Mutations in an antibody Fv designed against sugar phosphatase YfbT

The target was sugar phosphatase YfbT from Actinomycetes, possibly a single domain of it: MKISAVLFDVDGVLLDSAGAHRRVWDAWSAARGLDPEKVWELTFGRRPEDTVRDVAAHLDPATERKTLDRLLAEEMGSIQPIEGAADLLNSLSGAPWAIVTSGARDFVEARFAATGLPLPAVRVYASDVRHAKPAPDCFTLAASRLGVPASECLVVEDAPAGIQAAVAAGCIAVGLTTTHTEDALAQARVCVASLADVRSLLTAYGVGAGGS

Starting Fv, numbered sequentially along each chain: VH: DVQLQESGPSLVKPSQTLSLTCSVTGDSITSGYWSWIRKFPGNRLEYMGFVSYSGNEFYNPSLKSRISITRDTSKNQYYLDLNSVTTEDTATYYCANLRRDYWGQGTLVTVSA VL: DIVLTQSPATLSVTPGNSVSLSCRASQSLIFHLHWYQQKSHESPRLLIKYVPLLASGIPSRFSGSGSGTDFTLSINSVETEDFGMYFCQQSEQPLFTFGGGTKLEIK

Predicted complex (target, then binder):
Amino acid sequence: MKISAVLFDVDGVLLDSAGAHRRVWDAWSAARGLDPEKVWELTFGRRPEDTVRDVAAHLDPATERKTLDRLLAEEMGSIQPIEGAADLLNSLSGAPWAIVTSGARDFVEARFAATGLPLPAVRVYASDVRHAKPAPDCFTLAASRLGVPASECLVVEDAPAGIQAAVAAGCIAVGLTTTHTEDALAQARVCVASLADVRSLLTAYGVGAGGS
Amino acid sequence: DVQLQESGPSLVKPSQTLSLTCSVTGDSITSGYWSWIRKFPGNRLEYMGFVSYSGNEFYNPSLKSRISITRDTSKNQYYLDLNSVTTEDTATYYCANLRRDYWGQGTLVTVSA
Amino acid sequence: DIVLTQSPATLSVTPGNSVSLSCRASQSLIFHLHWYQQKSHESPRLLIKYVPLLASGIPSRFSGSGSGTDFTLSINSVETEDFGMYFCQQSEQPLFTFGGGTKLEIK
């Protein structure tokens, strides 16, 4: 078995952003008299406008999306890299890799610039695909843009929908237990607790600085 | 702290059923995969099978006509029944959860007339 | 069934020296090769979970390497507490299997 490329999710994998997203939704919910726990439960794996439609059908999703984007921008300084992200990404400078995210292009790129994480040439955002995770579209597109068979792509994901998308794409799915338990990520080929462990797996297969 | 403890007879006669209990404390058997593994004289380890959190079962094909692994979630226990034992079933029996790295202390069961 | 063949069956070593233990799988494995230590009258102790990843609390003198069908457990500077049995184990397929073991003993 060969690993020729790495596909990273962003939130919960490279950026420690769950707290910021939770605070944004809690603030938005409170201002509208909504139950923040119920709203938060409906955010997983979904675009913000879809969550708004489900919890507040009387509000315009486009207007509310702008409010949520503004609230998230105010959290920009609180979003830091996941431990080991910079070391791992810098070790891949010669290897094909991509980010694959449900996040908005402008926000994600601003976060990478502000945190100093390297941006890969290949990036797949929510707007690039018709069907969101758990559909395989985003990982299939990333593999295609890298010119690598999906079966040779290792995907690093922290969420069940992302693991399902990676498996459906035929990728090698590695679960990172930053936001979900190993049981929740059971479809992954293996679950690990840290990006240092991801780096060790990649090195064992000749990917990264130690492999050449 | 998680503990797995095997209990049951240390001596079983040929043709009888070997029945063991694994008592689990510190974690719930309503999640994960709960296994039985045995070590023969001469240090050979054999995976016997599991019962899962959803009640699904897997058995070693060499044992499948004789083995049953069941659970009682209200007691947080799971069980091994091995029918029609022979002296070749003499071994140390372990309950285990391999994914979580849980092992019981093991219990030696001797099958002898 | 995936057959795991360990060699040597017995390895004698003077404390302080380094050793390597071999495990060969009859089929290619993807991450799903593990290493255990078992001392007399104890339960198996996980050393390497998904080669090459070191299990929690295991000293760094232990390391796992290899991929595909050929795997190695290395012990750098063997200590007296390291003597005992070592088993590889695969979880690639539902009938999990163990190697026949390598006994590490004092020279």

All structures and binding effects are model predictions, and experiments might show otherwise.

Round 1. Heavy S31K and light F31E/Y50V were combined. Heavy Ser31 had grazed target Asp183, light Phe31 had packed against target Ile172, Arg189, Val190, Leu201 and Tyr205, and light Tyr50 against Val190. The set was predicted to be highly detrimental relative to the starting design. No reliable pose emerged, perhaps because a carboxylate suited the largely hydrophobic patch poorly.

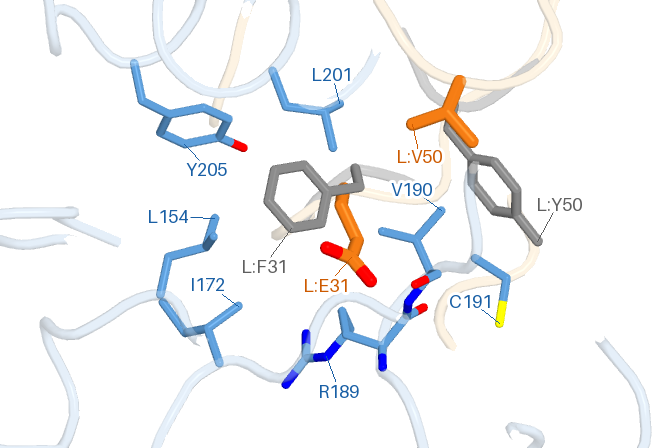
Light F31E/Y50V on the earlier pose near target Ile172, Val190 and Tyr205, with old side chains gray, new ones orange and target residues blue. Dashes in these pictures mark polar contacts in a single prediction; some don't hold up in repeat predictions, and the text doesn't count them.

Round 2. Heavy R100P and light Y50I/E92D altered the salt bridges from heavy Arg100 to target Asp183 and light Glu92 to target Arg189, along with the Val190 contact. They probably impaired binding severely. The binder could not be placed confidently; proline lacks charge and aspartate has less reach, so both bridges may have suffered.

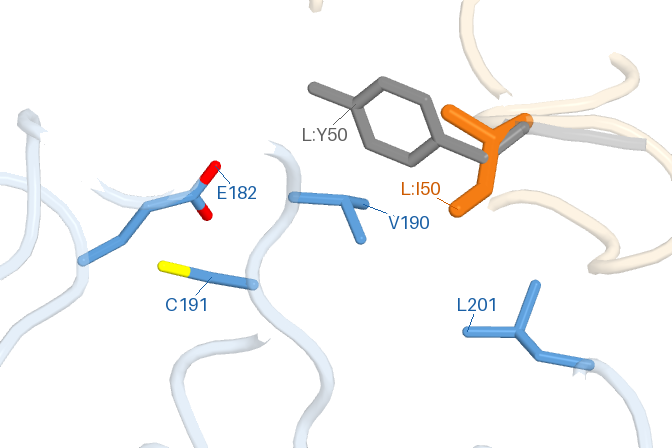
Light Y50I near target Glu182, Val190 and Leu201.

Round 3. In light S28E/F31S/P52W/L53A, Ser28 had brushed target Met1 and Phe31 had covered the hydrophobic patch. Light Pro52 had lain against target Ser200, Leu201 and Ala204, and light Leu53 against Asp197 and Leu201. The variant was expected to attach far less firmly. Its pose was uncertain, plausibly because serine and alanine offered too little nonpolar surface.

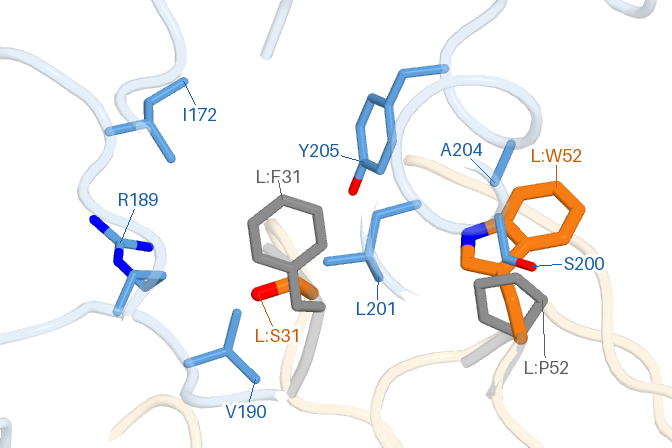
Light F31S/P52W on the earlier pose near target Val190, Leu201 and Ala204.

Round 4. Light V51E replaced a CDR-L2 valine that only skimmed target Leu201. Predicted binding rose sharply, and this became the working design. Light Glu51 packed against target Tyr205 and hydrogen-bonded to it, while light Phe31 gained contact with target Leu154. The longer, polar side chain probably supplied a partner for the tyrosine hydroxyl that valine could not.

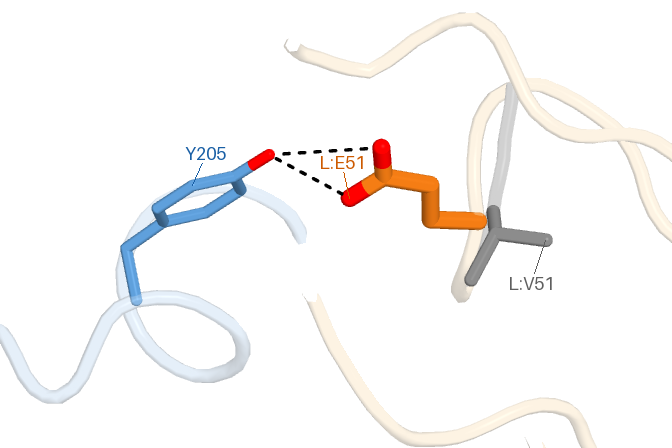
Light V51E beside target Tyr205.

Round 5. Heavy S31Y accompanied light L29F/I30L/F31I. Heavy Ser31 had bordered target Asp183, and light Ile30 had packed on target Met1 and Arg189. Light Leu29 and Phe31 had made backbone hydrogen bonds to target Tyr205, with Phe31 also reaching target Ile3. This was a much weaker predicted hit than the working design. No dependable pose resulted, suggesting that hydrophobicity alone was not enough in CDR-L1.

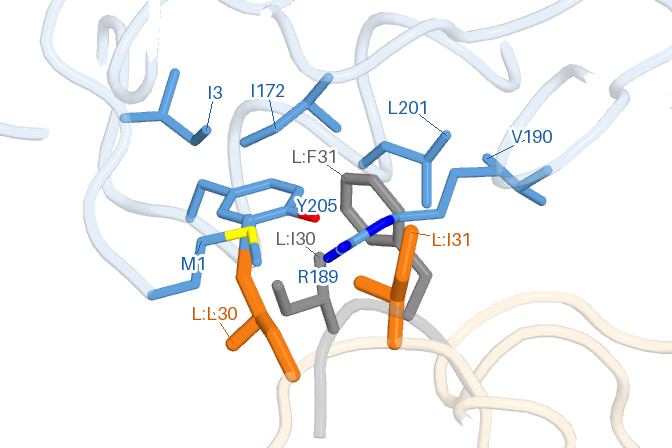
Light I30L/F31I near target Met1, Arg189 and Tyr205.

Round 6. Heavy G32H and light F31V/L53N changed a glycine at the edge of target Asp183 and hydrophobic residues that both touched target Leu201. Together they were likely very harmful to binding. The complex was not confidently modelled, and reduced nonpolar cover of Leu201 was one possible cause.

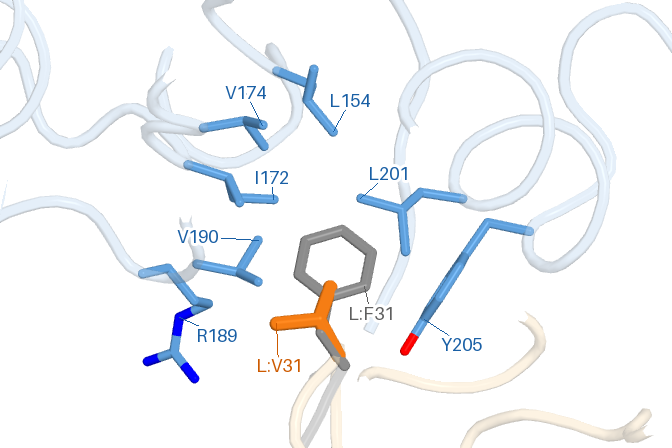
Light F31V on the earlier pose near target Ile172, Val190 and Leu201.

Round 7. Light P52W alone replaced the proline lying on target Ser200, Leu201 and Ala204. It probably weakened binding greatly. Tryptophan touched the same helical residues, but light Phe31 lost target Ile3 and Leu154 and took over Met1 from light Ile30. The bulky indole may have displaced CDR-L1.

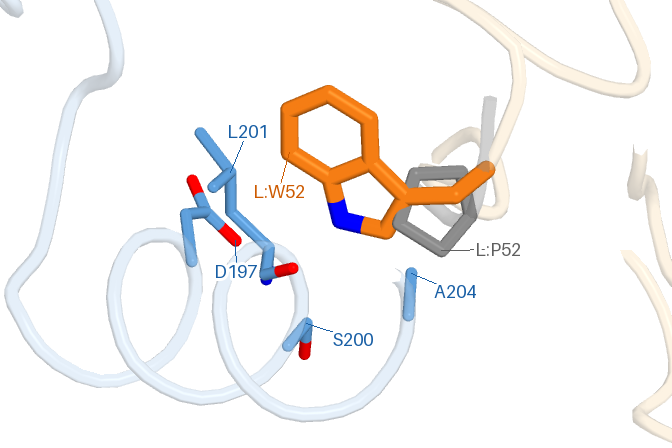
Light P52W against target Ser200, Leu201 and Ala204.

Round 8. Heavy Y53F removed the hydroxyl of a CDR-H2 residue with no persistent target contact. The binder was expected to attach with about equal firmness, and the working design was unchanged. Heavy Phe53 packed on target Asp183 and heavy Ser31 hydrogen-bonded to it, but heavy Arg99 lost its packing on target Glu182. These changes may have cancelled out.

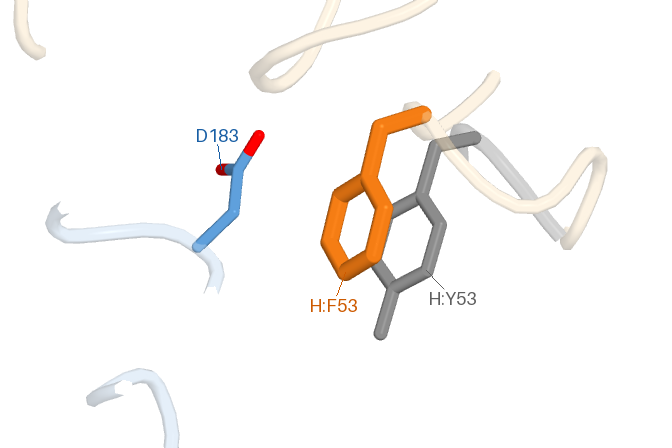
Heavy Y53F beside target Asp183.

Round 9. Light L29R/I30V/L53A replaced residues that had contacted target Tyr205, Met1 and Arg189, and Asp197 and Leu201, respectively. Modelled binding dropped steeply. No trustworthy pose was found; shortening light Ile30 and Leu53 may have loosened the packing of both loops.

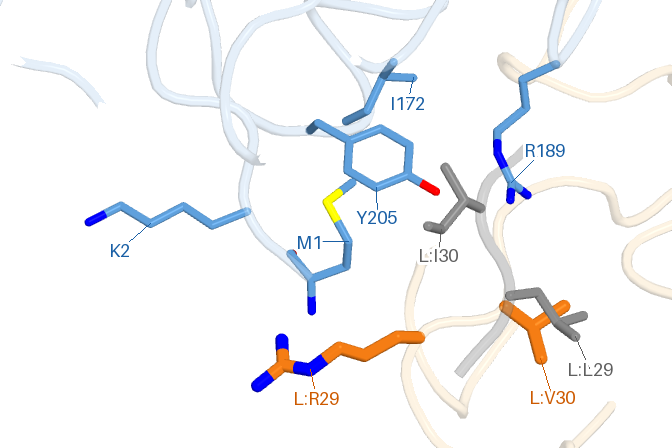
Light L29R/I30V on the earlier pose near target Met1, Arg189 and Tyr205.

Round 10. Heavy G32N/R100K altered residues facing target Asp183, while light I30V/P52G trimmed those on target Met1 and Arg189 and on the Leu201 helix. The result was a far weaker predicted hit. Its placement was unresolved. Lysine preserved the charge, but the smaller light-chain residues may have sacrificed packing.

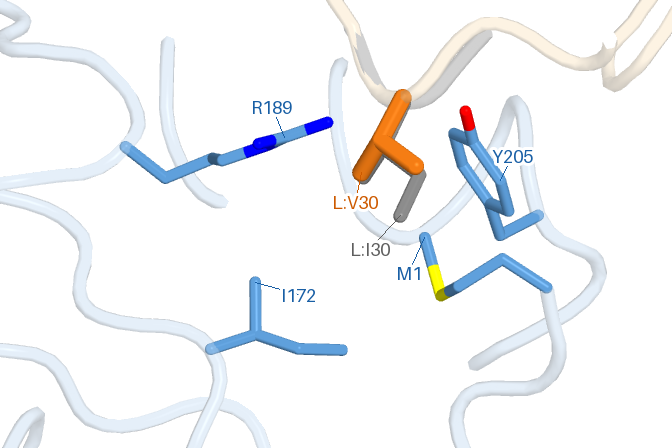
Light I30V near target Met1 and Arg189.

Round 11. Heavy R99S/R100Y removed arginines salt-bridged to target Glu182 and Asp183, and light F31Y/E51I changed residues engaging target Tyr205. The combination was likely strongly detrimental to binding. It gave no reliable complex, consistent with losing both positive charges and the hydrogen bond from light Glu51.

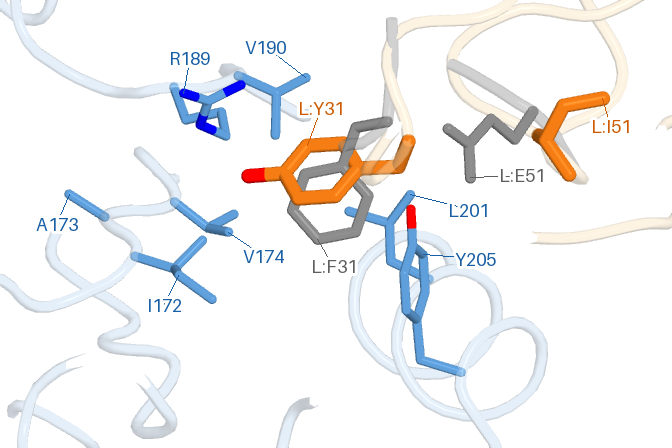
Light F31Y/E51I on the earlier pose near target Val190, Leu201 and Tyr205.

Round 12. Heavy S31T/R99N and light I30G affected a marginal contact with target Asp183, the bridge to Glu182, and packing on Met1 and Arg189. They probably impaired binding substantially. The pose was indeterminate, perhaps because asparagine could not form a salt bridge and glycine had no side chain to pack.

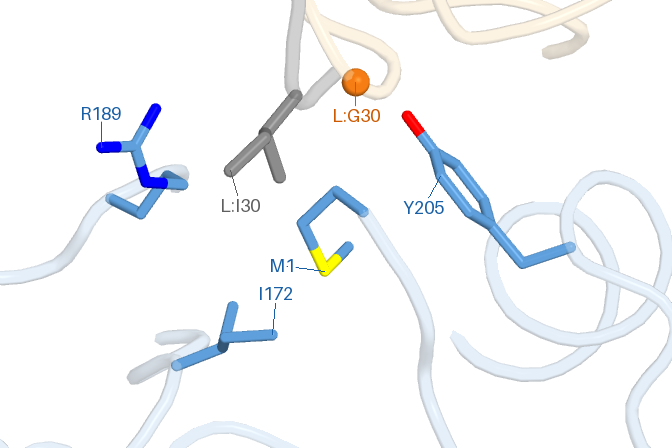
Light I30G on the earlier pose near target Met1 and Arg189.

Round 13. Heavy R100T and light L29N/Y50L replaced residues that had bridged to target Asp183, hydrogen-bonded through the backbone to Tyr205, and packed on Val190. Much looser attachment was predicted. No convincing pose remained, and loss of either the arginine or the tyrosine could have contributed.

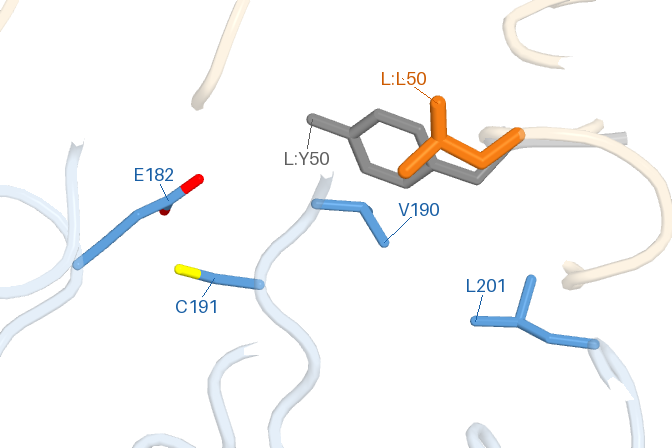
Light Y50L on the earlier pose near target Glu182 and Val190.

Round 14. Light Y50F deleted only the hydroxyl from the ring on target Val190. Computed binding fell sharply. The ring still met Val190, but light Phe31 lost target Ile3 and Leu154 and its backbone hydrogen bond to Tyr205. The hydroxyl may have helped position the loops, although no contact of its own explained this.

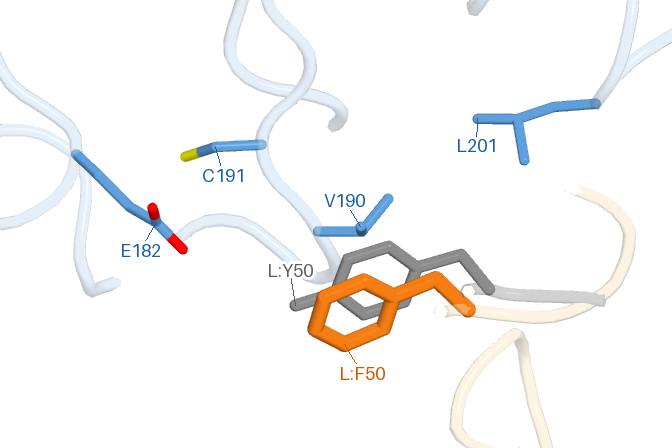
Light Y50F near target Glu182 and Val190.

Round 15. Heavy Y53F returned with light H32R/P52V. Heavy Tyr53 had lacked stable contacts, light His32 had hydrogen-bonded to the backbone of target Arg189, and light Pro52 had lain on the Leu201 helix. The variant was a stronger predicted hit and became the working design. Light Arg32 packed on Arg189 despite their like charges, light Val52 met target Leu201 and Ala204, and light Ile30 gained Ile172 and Tyr205. Light Phe31 lost its Arg189 contact and its hydrogen bond to Tyr205, and light Glu51 its packing on Tyr205. Since heavy Y53F alone had been neutral, the light mutations probably mattered more, though their effects were not separated.

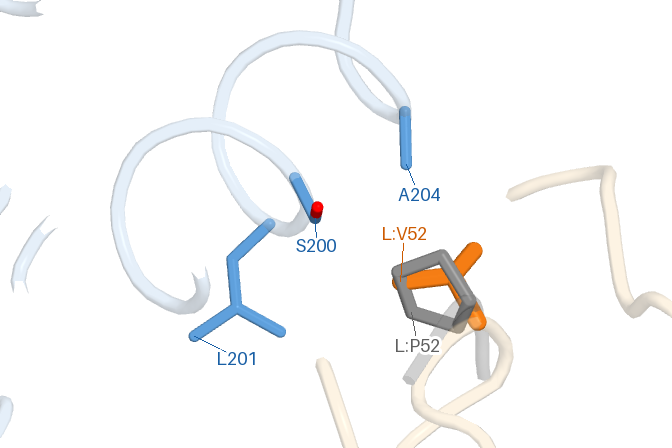
Light P52V near target Ser200, Leu201 and Ala204.

Round 16. Heavy S31T/E57I changed residues with no persistent target contact. They were joined by light L29F/F31L, where Leu29 had made a backbone bond to target Tyr205 and Phe31 had spanned the hydrophobic patch. The set was likely beneficial for binding and was carried forward. Light Leu31 retained only target Val190, Leu201 and Tyr205, light Phe29 grazed Met1, and heavy Thr31 grazed Asp183. Heavy Ile57 remained out of contact, while heavy Phe53 gained Asp183 and light Ile30 gained target Lys2. Leucine apparently covered the essential part of the patch, but no single mutation could be credited.

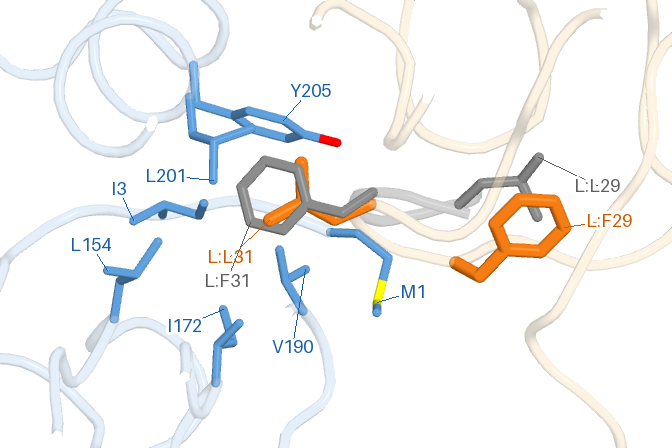
Light L29F/F31L near target Met1, Val190, Leu201 and Tyr205.

Round 17. Light L31T/Y50R/E51Y replaced the leucine on the hydrophobic patch, the tyrosine on target Val190 and the glutamate bonded to target Tyr205. It probably impaired binding severely. No confident arrangement emerged, possibly because more polar residues now faced Val190 and the glutamate's hydrogen bond was gone.

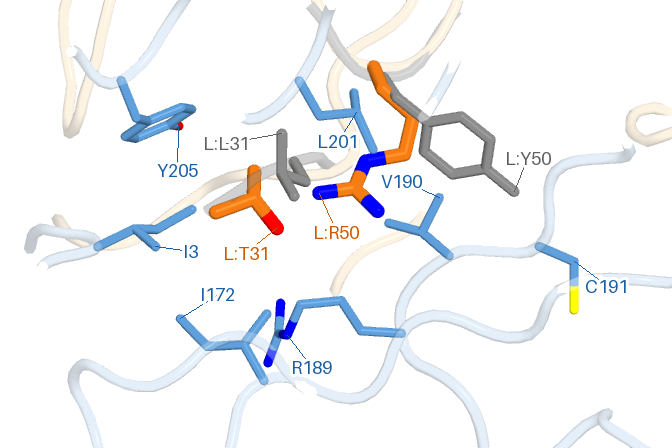
Light L31T/Y50R on the earlier pose near target Val190, Leu201 and Tyr205.

The best design came from round 16 and carried heavy S31T/Y53F/E57I and light L29F/F31L/H32R/V51E/P52V. It had a confidently modelled interface and was predicted to bind far better than the starting Fv.

Final sequence: VH: DVQLQESGPSLVKPSQTLSLTCSVTGDSITTGYWSWIRKFPGNRLEYMGFVSFSGNIFYNPSLKSRISITRDTSKNQYYLDLNSVTTEDTATYYCANLRRDYWGQGTLVTVSA VL: DIVLTQSPATLSVTPGNSVSLSCRASQSFILRLHWYQQKSHESPRLLIKYEVLLASGIPSRFSGSGSGTDFTLSINSVETEDFGMYFCQQSEQPLFTFGGGTKLEIK

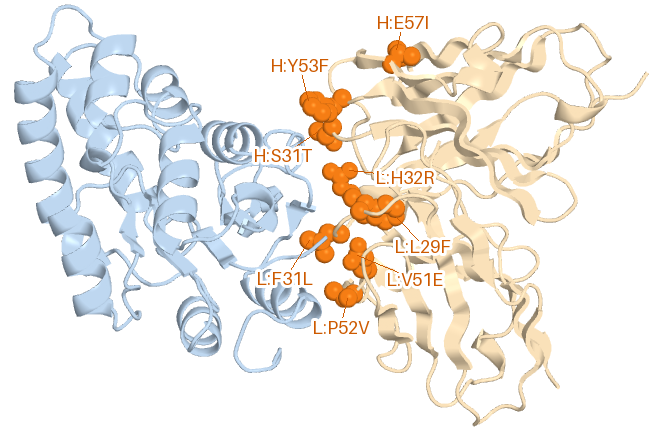
The final complex, with the target pale blue, the binder pale orange and side chains differing from the start as orange spheres.

The predictions favored a mainly hydrophobic light-chain surface over target Val190, Leu201 and Tyr205. It used leucine or phenylalanine at light 31, a compact valine or proline at light 52, and light Ile30 and Leu53 on either side. The clearest single-mutation evidence supported light Glu51, hydrogen-bonded to target Tyr205, and tyrosine at light 50. Around this core, the favored designs kept heavy Arg99 and Arg100 against target Glu182 and Asp183, and light Glu92 against target Arg189, whose backbone was hydrogen-bonded by histidine or arginine at light 32.

The predictions argued most directly against tryptophan at light 52 and phenylalanine at light 50. They also disfavored small, polar or β-branched residues at light 31, shorter side chains at light 30 and 53, and replacement of the CDR-H3 arginines, although these changes were only tested alongside others.